Q: The target is a bacterial cyclase, with this sequence: MQVTAKVTIQNATYEAWYDFFLSYADRRGNFVKNEKVEKISSNEAKVSFEIIDLEGLTELSASKEIIEKEAEMGVATEII

The starting antibody Fv, numbered sequentially along each chain, is: VH: QITLKESGPTLVKPTQTLTLTCTVSGFSDDDPDIHWIRQPPGKALEWLGVIFPDRFKMYNAAFMSRLTITKDNSKNQVVLTMNNMDPVDTATYYCARGGTRDWYFEYWGQGTLVTVSS VL: DIQMTQSPSSLSASVGDRVTITCKASQDIDDELAWYQQKPGKAPKLLIYDADTLETGVPDRFSGSGYGTDFTFTISSLQPEDIATYFCQQYKISPLTFGQGTKLEIK

The predicted pose of the binder on its target:
């Protein structure tokens, strides 16, 4: 399944979010492929990717570490 | 073994909020992914969105501003809420699931017709 | 969004006839396409997934083929119980999208 996610960042910059996003790229690479990130503004990004393991992706996204970091940065992700 | 059943109001007025419940039975999977799909009379099916295990969600962008899907695992219930209903939202609403992590649908509820009329 | 266009919109055939319905995707979806049967007042029934794989319990007179953008659904010998609307669904790219359907009638 090819998806595009809209990322909104309220309490951090795009660059701070991107550094965080890159920090778990190896773990994410087990569950997605062909990932592309586009900066839209200091508070918005688009990420497109193909899901290869949906169960693993949902478990990673729901992990305590990711949820807490996203809450700190005010990150909201919507798949469009 | 798995059964799905939609329940909720069959008539709503324009601007009102629709709330539908999908009751899941069959007990082989504690936390199934449940999709909501609607079919306007005589028209193609429209995928609304899905809720996964751990309450991860995906919505069709055309509906996401007024659509919410929630899950109550203790009651095996998935709830669709759609705000600001309009006569064009008149449709049969289905809940559905596929096999594990499938994006096509082996199991469907019987559907419930929701009419939006003054 | 990926538009799914079916042909024909309706057709009428005799018992025993070979019936062919096509589905065209507006973009390449590989083989990520399903076919459904829907009878009046009923939920859809899955017949085929991955373009050519028959769902368990579906009669082998039903078949599918295609890859990319052009897909074909075939009933090799039409039976009276096959009166229904048939439609395709793509699942390559979100949102999931459906064809408008082909109404099949028996002469």
């Amino acid at each position: 399944m090819q998806v595009t996610a809209k990322v909104t960042i309220q309490n951090a910059t795009y660059e701070a979010w991107y550094d965080f996003f890159l920090s778990y790229a190896d773990r994410r690479g087990n569950f997605v492929k062909n990932e592309k990130v586009e900066k839209i503004s200091s508070n918005e990004a688009k990420v497109s990717f193909e899901i290869i393991d949906l169960e693993g992706l949902t478990e990673l996204s729901a992990s305590k570490e990711i949820i807490e970091k996203e809450a700190e940065m005010g990150v909201a992700t919507e798949i469009i | 073994q798995i059964t799905l059943k939609e329940s909720g109001p069959t008539l709503v007025k324009p601007t009102q909020t629709l709330t539908l419940t999908c009751t899941v039975s069959g007990f082989s999977d504690d936390d199934p992914d449940i999709h909501w799909i609607r079919q306007p009379p005589g028209k193609a099916l429209e995928w609304l969105g899905v809720i996964f295990p751990d309450r991860f969600k995906m919505y069709n962008a055309a509906f996401m501003s007024r659509l919410t899907i929630t899950k109550d695992n203790s009651k095996n219930q998935v709830v669709l809420t759609m705000n600001n209903m309009d006569p064009v939202d008149t449709a049969t609403y289905y809940c559905a699931r596929g096999g594990t992590r499938d994006w096509y649908f082996e199991y469907w509820g019987q559907g419930t017709l929701v009419t939006v009329s003054s | 969004d990926i538009q799914m266009t079916q042909s024909p919109s309706s057709l009428s055939a005799s018992v025993g006839d070979r019936v062919t319905i096509t589905c065209k995707a507006s973009q390449d979806i590989d083989d990520e396409l399903a076919w459904y049967q829907q009878k009046p007042g009923k939920a859809p029934k899955l017949l085929i997934y991955d373009a050519d794989t028959l769902e368990t319990g579906v009669p082998d007179r039903f078949s599918g083929s295609g890859y990319g953008t052009d897909f074909t659904f075939t009933i090799s010998s039409l039976q009276p119980e096959d009166i229904a609307t048939y439609f395709c669904q793509q699942y390559k790219i979100s949102p999931l999208t459906f064809g408008q359907g082909t109404k099949l009638e028996i002469k």

A: Every structure and outcome here comes from computed predictions, not from measurement.

Q: The first candidate makes two heavy-chain substitutions, H:M58I in CDR-H2 and H:R101N in CDR-H3. What do the old residues touch, and is predicted binding preserved?

A: The starting design has no reliable placement on the target, so their contacts are unknown. Predicted binding is greatly improved, and this becomes the working design. H:Ile58 rests against target Val3, Ile79 and Ile80, while H:Asn101 hydrogen-bonds to the backbone of target Leu54. A branched hydrocarbon plausibly suits those nonpolar strand residues, and a short amide suits exposed backbone, but neither substitution can be credited alone.

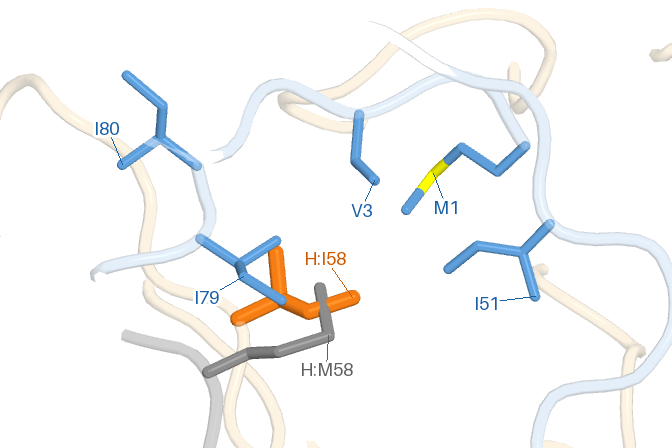
H:M58I near target Val3, Ile79 and Ile80, with the old side chain gray, the new one orange and target residues blue. Here and below, any dashes link polar atoms that lie close in one sampled model; the discussion ignores those that don't recur across predictions.

Q: In the light chain's CDR-L3, L:Tyr91 only grazes target Met1. Is L:Y91F bad news for predicted binding?

A: Neither good nor bad, so the working design keeps tyrosine. Phenylalanine makes the same faint contact, suggesting that the hydroxyl contributes little.

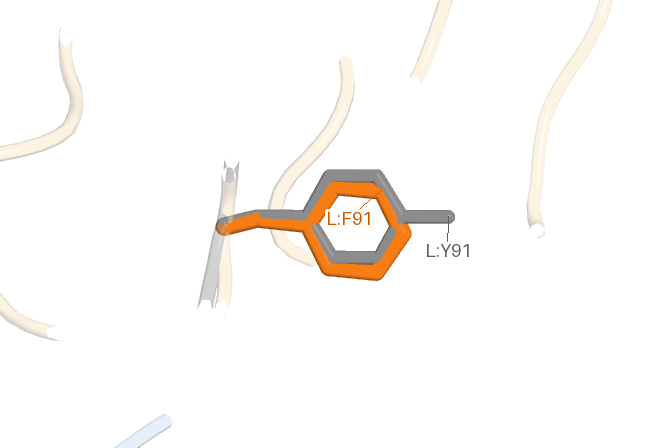
L:Y91F, with no target residue close enough to be drawn.

Q: H:Asn101 bonds to the backbone of target Leu54. Does H:N101W weaken or strengthen the modelled grip?

A: It weakens it sharply, and no dependable pose remains. The bulky indole probably cannot fit where the small amide approaches the backbone.

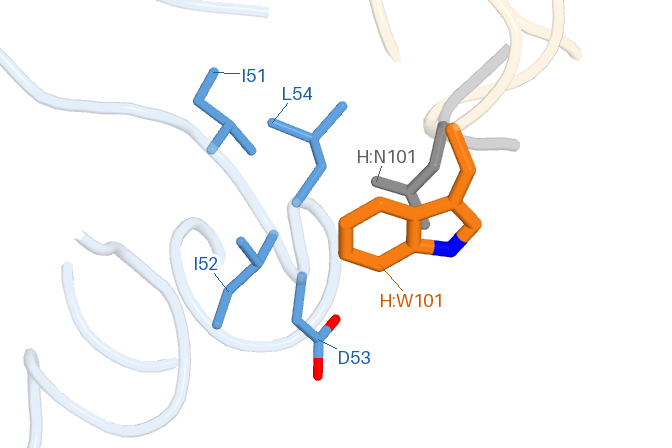
H:N101W laid onto the earlier design's pose, near target Ile52, Asp53 and Leu54.

Q: H:Pro53 in CDR-H2 makes no lasting target contact. Is predicted binding preserved with H:P53N?

A: Preserved and greatly improved, so the substitution joins the working design. H:Asn53 hydrogen-bonds to target Ser61 and the backbone of target Thr58. Nearby, H:Arg55 gains a bond to the backbone of target Ser61, packing against target Ile67 and a salt bridge with target Glu70. Asparagine offers hydrogen-bond donors that proline lacks, and may also let the loop settle against this helical surface.

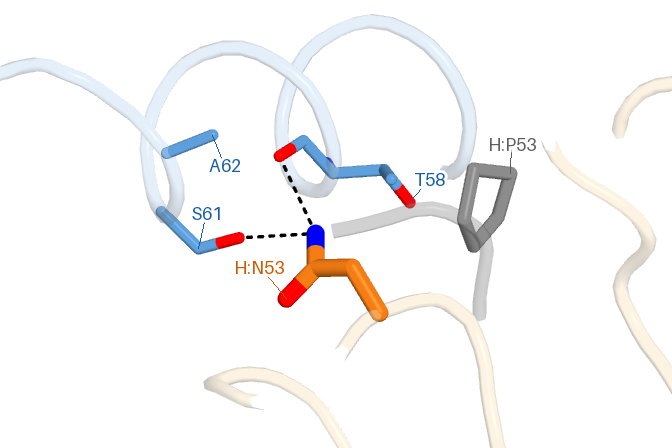
H:P53N near target Thr58, Ser61 and Ala62, with the old binder laid onto the new pose.

Q: H:Phe56 in CDR-H2 nestles among target Leu54, Leu57, Thr58 and Ile79. Is H:F56T bad news for expected binding?

A: Yes, very bad: the candidate cannot be placed with confidence. Threonine is probably too small to fill the largely nonpolar space between helix and strand.

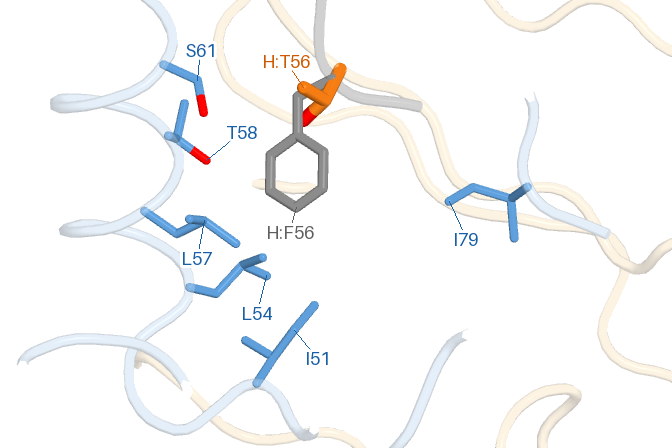
H:F56T among target Leu54, Leu57, Thr58 and Ile79.

Q: H:Asn101 now lies against target Asp53 and Leu54, and bonds to the backbone of target Leu54 and Glu55. Does H:N101P loosen or tighten the predicted grip?

A: It loosens it. Proline merely brushes target Leu54, and the hydrogen bonds disappear. Its ring has no polar group to stand in for the amide, which likely explains the loss.

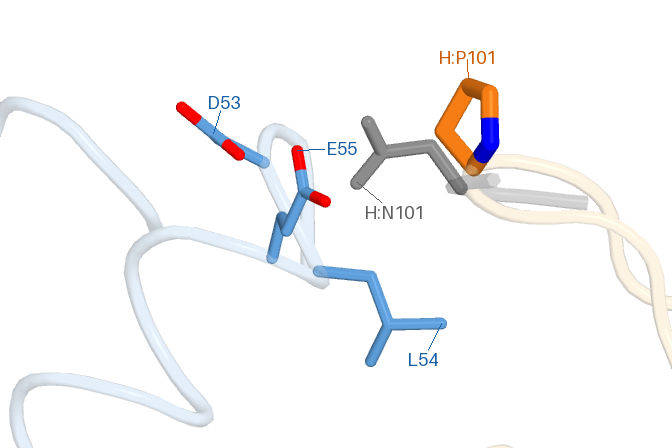
H:N101P beside target Asp53, Leu54 and Glu55.

Q: H:Thr100 in CDR-H3 touches target Glu55, while L:Glu32 in CDR-L1 sits near the like-charged target Glu50. Is predicted binding preserved with H:T100Y and L:E32I together?

A: No, it's reduced. H:Tyr100 still touches target Glu55, and L:Ile32 removes the charge conflict without making a steady contact. However, H:Arg55 and H:Asn101 lose their bonds to the backbone of target Ser61 and Glu55, respectively. Those losses may outweigh any relief from repulsion, though the two substitutions' effects cannot be separated.

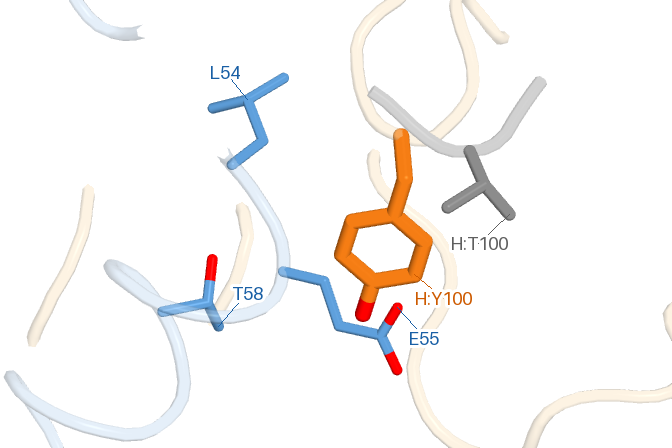
H:T100Y near target Leu54, Glu55 and Thr58.

Q: H:Gly98 in CDR-H3 has no consistent contact with the target. Is H:G98Q bad news for computed binding?

A: No, it's good news, and the working design takes it on. H:Gln98 only skims target Leu54, while H:Asn101 loses its packing against target Asp53 and Leu54 and its bond to the backbone of target Glu55. These contacts do not explain the gain. Replacing a flexible glycine might steady the loop.

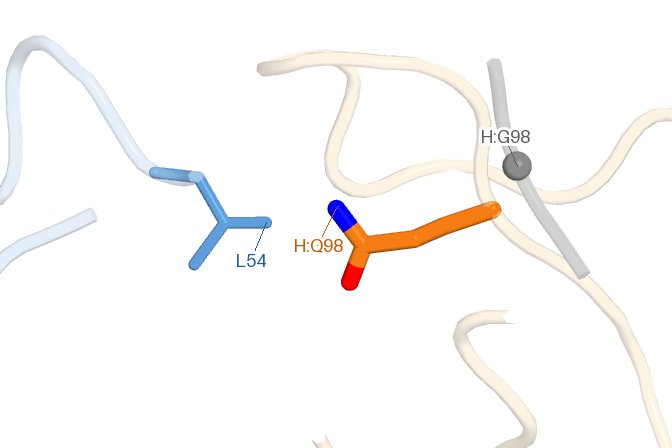
H:G98Q beside target Leu54.

Q: H:Phe56 contacts target Leu54, Leu57, Thr58 and Ile79, and H:Trp103 in CDR-H3 covers target Met1, Ile51 and Leu54. Does H:F56S with H:W103T weaken or strengthen the modelled grip?

A: It weakens it greatly, leaving no trustworthy pose. Small polar side chains presumably cannot cover the hydrophobic surface those rings bury. Since shrinking H:Phe56 alone is already damaging, the share due to H:W103T is unclear.

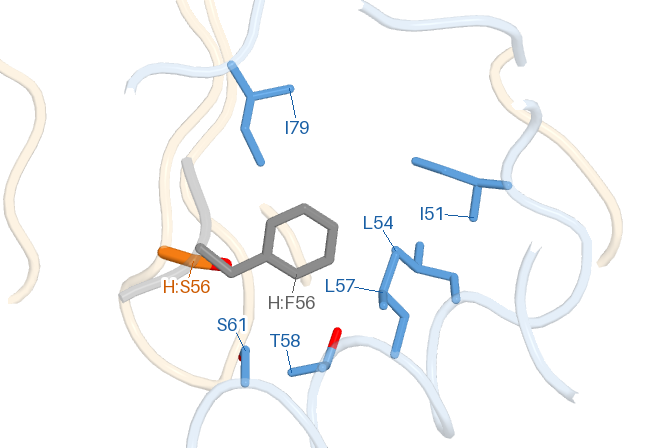
H:F56S laid onto the earlier design's pose, among target Leu54, Leu57, Thr58 and Ile79.

Q: H:Ile58 sits against target Val3, Ile79 and Ile80. Does predicted binding hold up with H:I58L?

A: No, it drops. Leucine keeps target Val3 and Ile79 but loses Ile80, and H:Arg55 loses its bond to the backbone of target Ser61. The two side chains are isomers, so where the chain branches seems to matter.

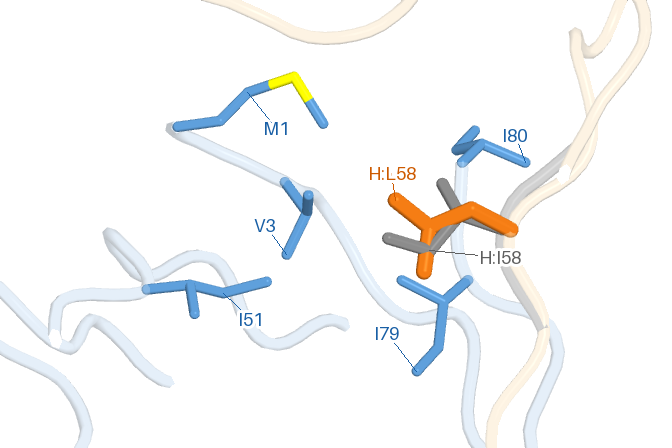
H:I58L near target Val3, Ile79 and Ile80.

Q: In CDR-L3, L:Ile93 lightly touches target Met1 and Gln2. L:Ser94 lies against target Met1 and Val3 and shares a backbone-to-backbone hydrogen bond with target Gln2. Is L:I93L with L:S94R bad news for predicted binding?

A: Yes, very bad, with no convincing pose left. A long, charged arginine may crowd the close backbone pairing that serine allows, though the leucine could also contribute.

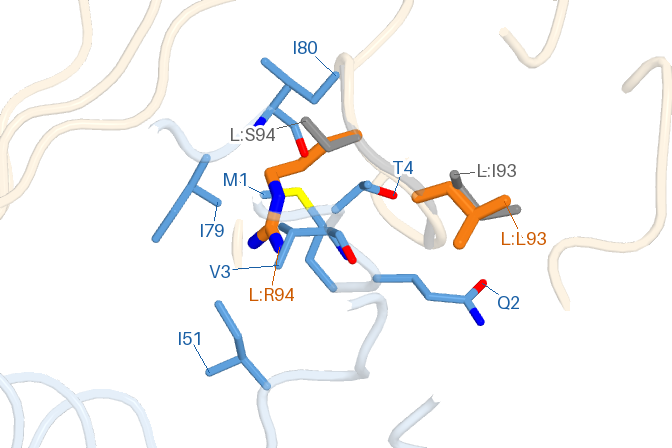
L:S94R and L:I93L laid onto the earlier design's pose, near target Met1, Gln2 and Val3.

Q: Returning to H:Ile58, on target Val3, Ile79 and Ile80, does H:I58F weaken or strengthen the expected grip?

A: It weakens it severely. The ring keeps target Val3 and Ile79 and reaches Met1 and Ile51, but loses Ile80. H:Phe56 gains contact with target Ser61, while H:Arg55 loses its bond to that residue's backbone. The extra bulk probably shifts CDR-H2, so touching more residues need not mean fitting better.

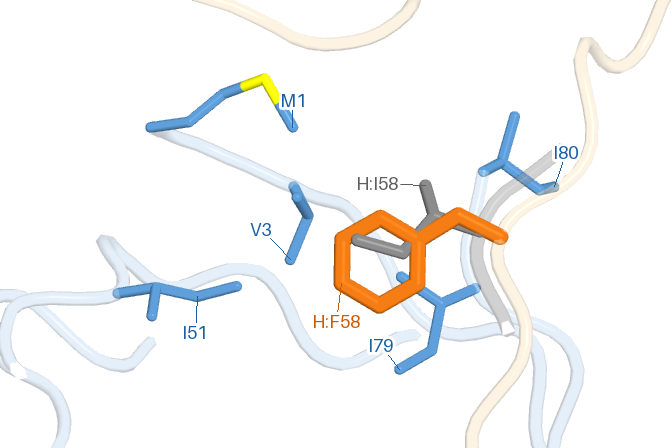
H:I58F among target Met1, Val3, Ile51, Ile79 and Ile80.

Q: H:Ile58 has those same strand contacts, and H:Trp103 covers target Met1, Ile51 and Leu54. Is predicted binding preserved when H:I58L comes with H:W103Y?

A: No, it's greatly reduced. H:Leu58 again misses target Ile80, and H:Tyr103 keeps target Met1 and Leu54 but loses Ile51. New packing of H:Asn53 against target Thr58 and a salt bridge from L:Lys92 to target Glu50 do not compensate. The drop exceeds that of H:I58L alone, suggesting that tryptophan's broader ring matters.

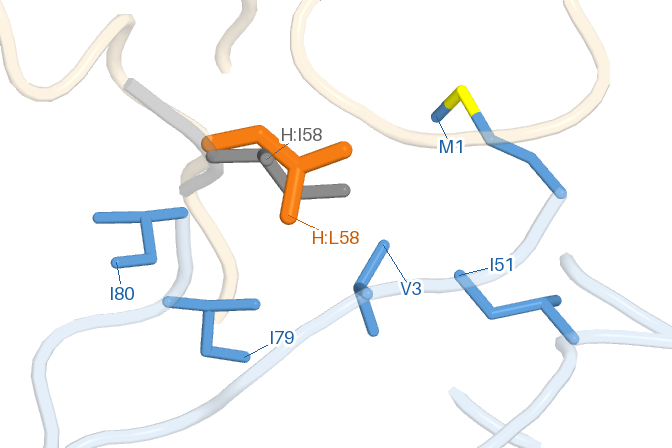
H:I58L in the paired candidate, near target Val3, Ile79 and Ile80.

Q: L:Leu96 in CDR-L3 presses against target Met1. Is L:L96Y bad news for modelled binding?

A: Yes, very bad. Tyrosine still touches target Met1, so the contacts do not account for it. The larger, more polar ring may simply fit poorly.

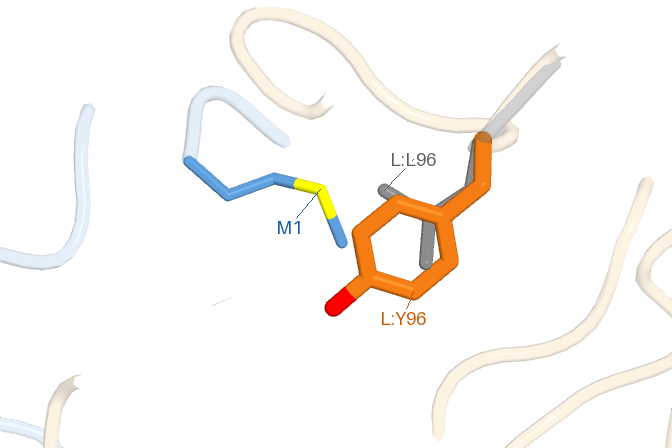
L:L96Y beside target Met1.

Q: In CDR-H2, H:Phe52 leans on target Leu54, and the backbone of H:Tyr59 hydrogen-bonds to that of target Ile79. Does H:F52W with H:Y59F weaken or strengthen the predicted grip?

A: It weakens it. H:Trp52 keeps target Leu54 and adds Thr58, and H:Phe59 retains the backbone bond, so the contacts leave the decline unexplained. Either the added bulk or the missing hydroxyl could be responsible.

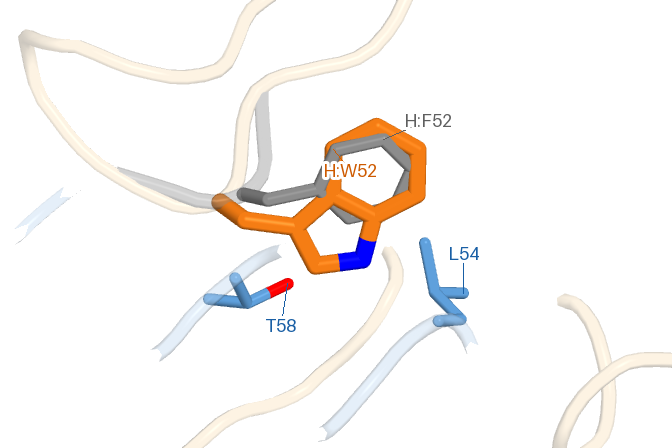
H:F52W near target Leu54 and Thr58.

Q: Which candidate ranks best overall?

A: The working design carrying H:M58I, H:R101N, H:P53N and H:G98Q, which has a confident modelled interface and is predicted to bind far better than the start. Its sequence is: VH: QITLKESGPTLVKPTQTLTLTCTVSGFSDDDPDIHWIRQPPGKALEWLGVIFNDRFKIYNAAFMSRLTITKDNSKNQVVLTMNNMDPVDTATYYCARQGTNDWYFEYWGQGTLVTVSS VL: DIQMTQSPSSLSASVGDRVTITCKASQDIDDELAWYQQKPGKAPKLLIYDADTLETGVPDRFSGSGYGTDFTFTISSLQPEDIATYFCQQYKISPLTFGQGTKLEIK

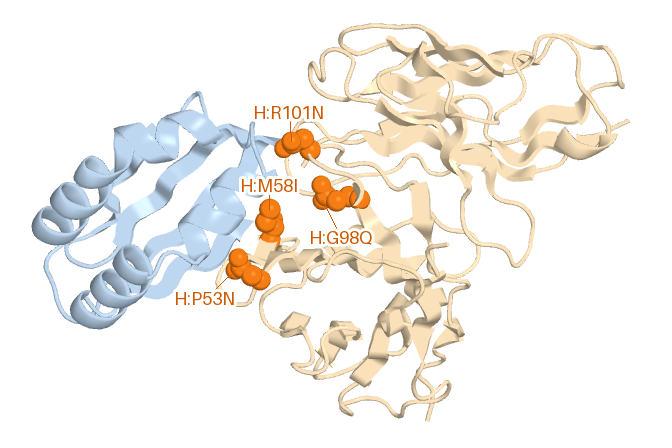
The whole final complex, with the target pale blue, the binder pale orange and side chains that differ from the start as orange spheres.

Q: What does this target want from a binder?

A: The predictions favor closely fitted hydrophobic side chains. The aromatics H:Phe52, H:Phe56 and H:Trp103 surround target Leu54, H:Ile58 spans target Val3, Ile79 and Ile80, and L:Leu96 meets target Met1. Framework residues H:Ala61 and H:Met64 add cover over target Ile80.

They also favor precise polar contacts: short amides at H:Asn53 and H:Asn101 for the target's helical backbone, and H:Arg55 for target Glu70. Backbone pairing joins H:Tyr59 to target Ile79, and L:Lys92 and L:Ser94 to target Gln2. H:Gln98 is preferred to glycine, for uncertain reasons.

They disfavor shrinking H:Phe56, reshaping H:Ile58 to leucine or phenylalanine, putting tyrosine in place of L:Leu96, proline in place of either asparagine, and tryptophan in place of H:Asn101. Paired substitutions also caution against shrinking H:Trp103 or enlarging L:Ser94.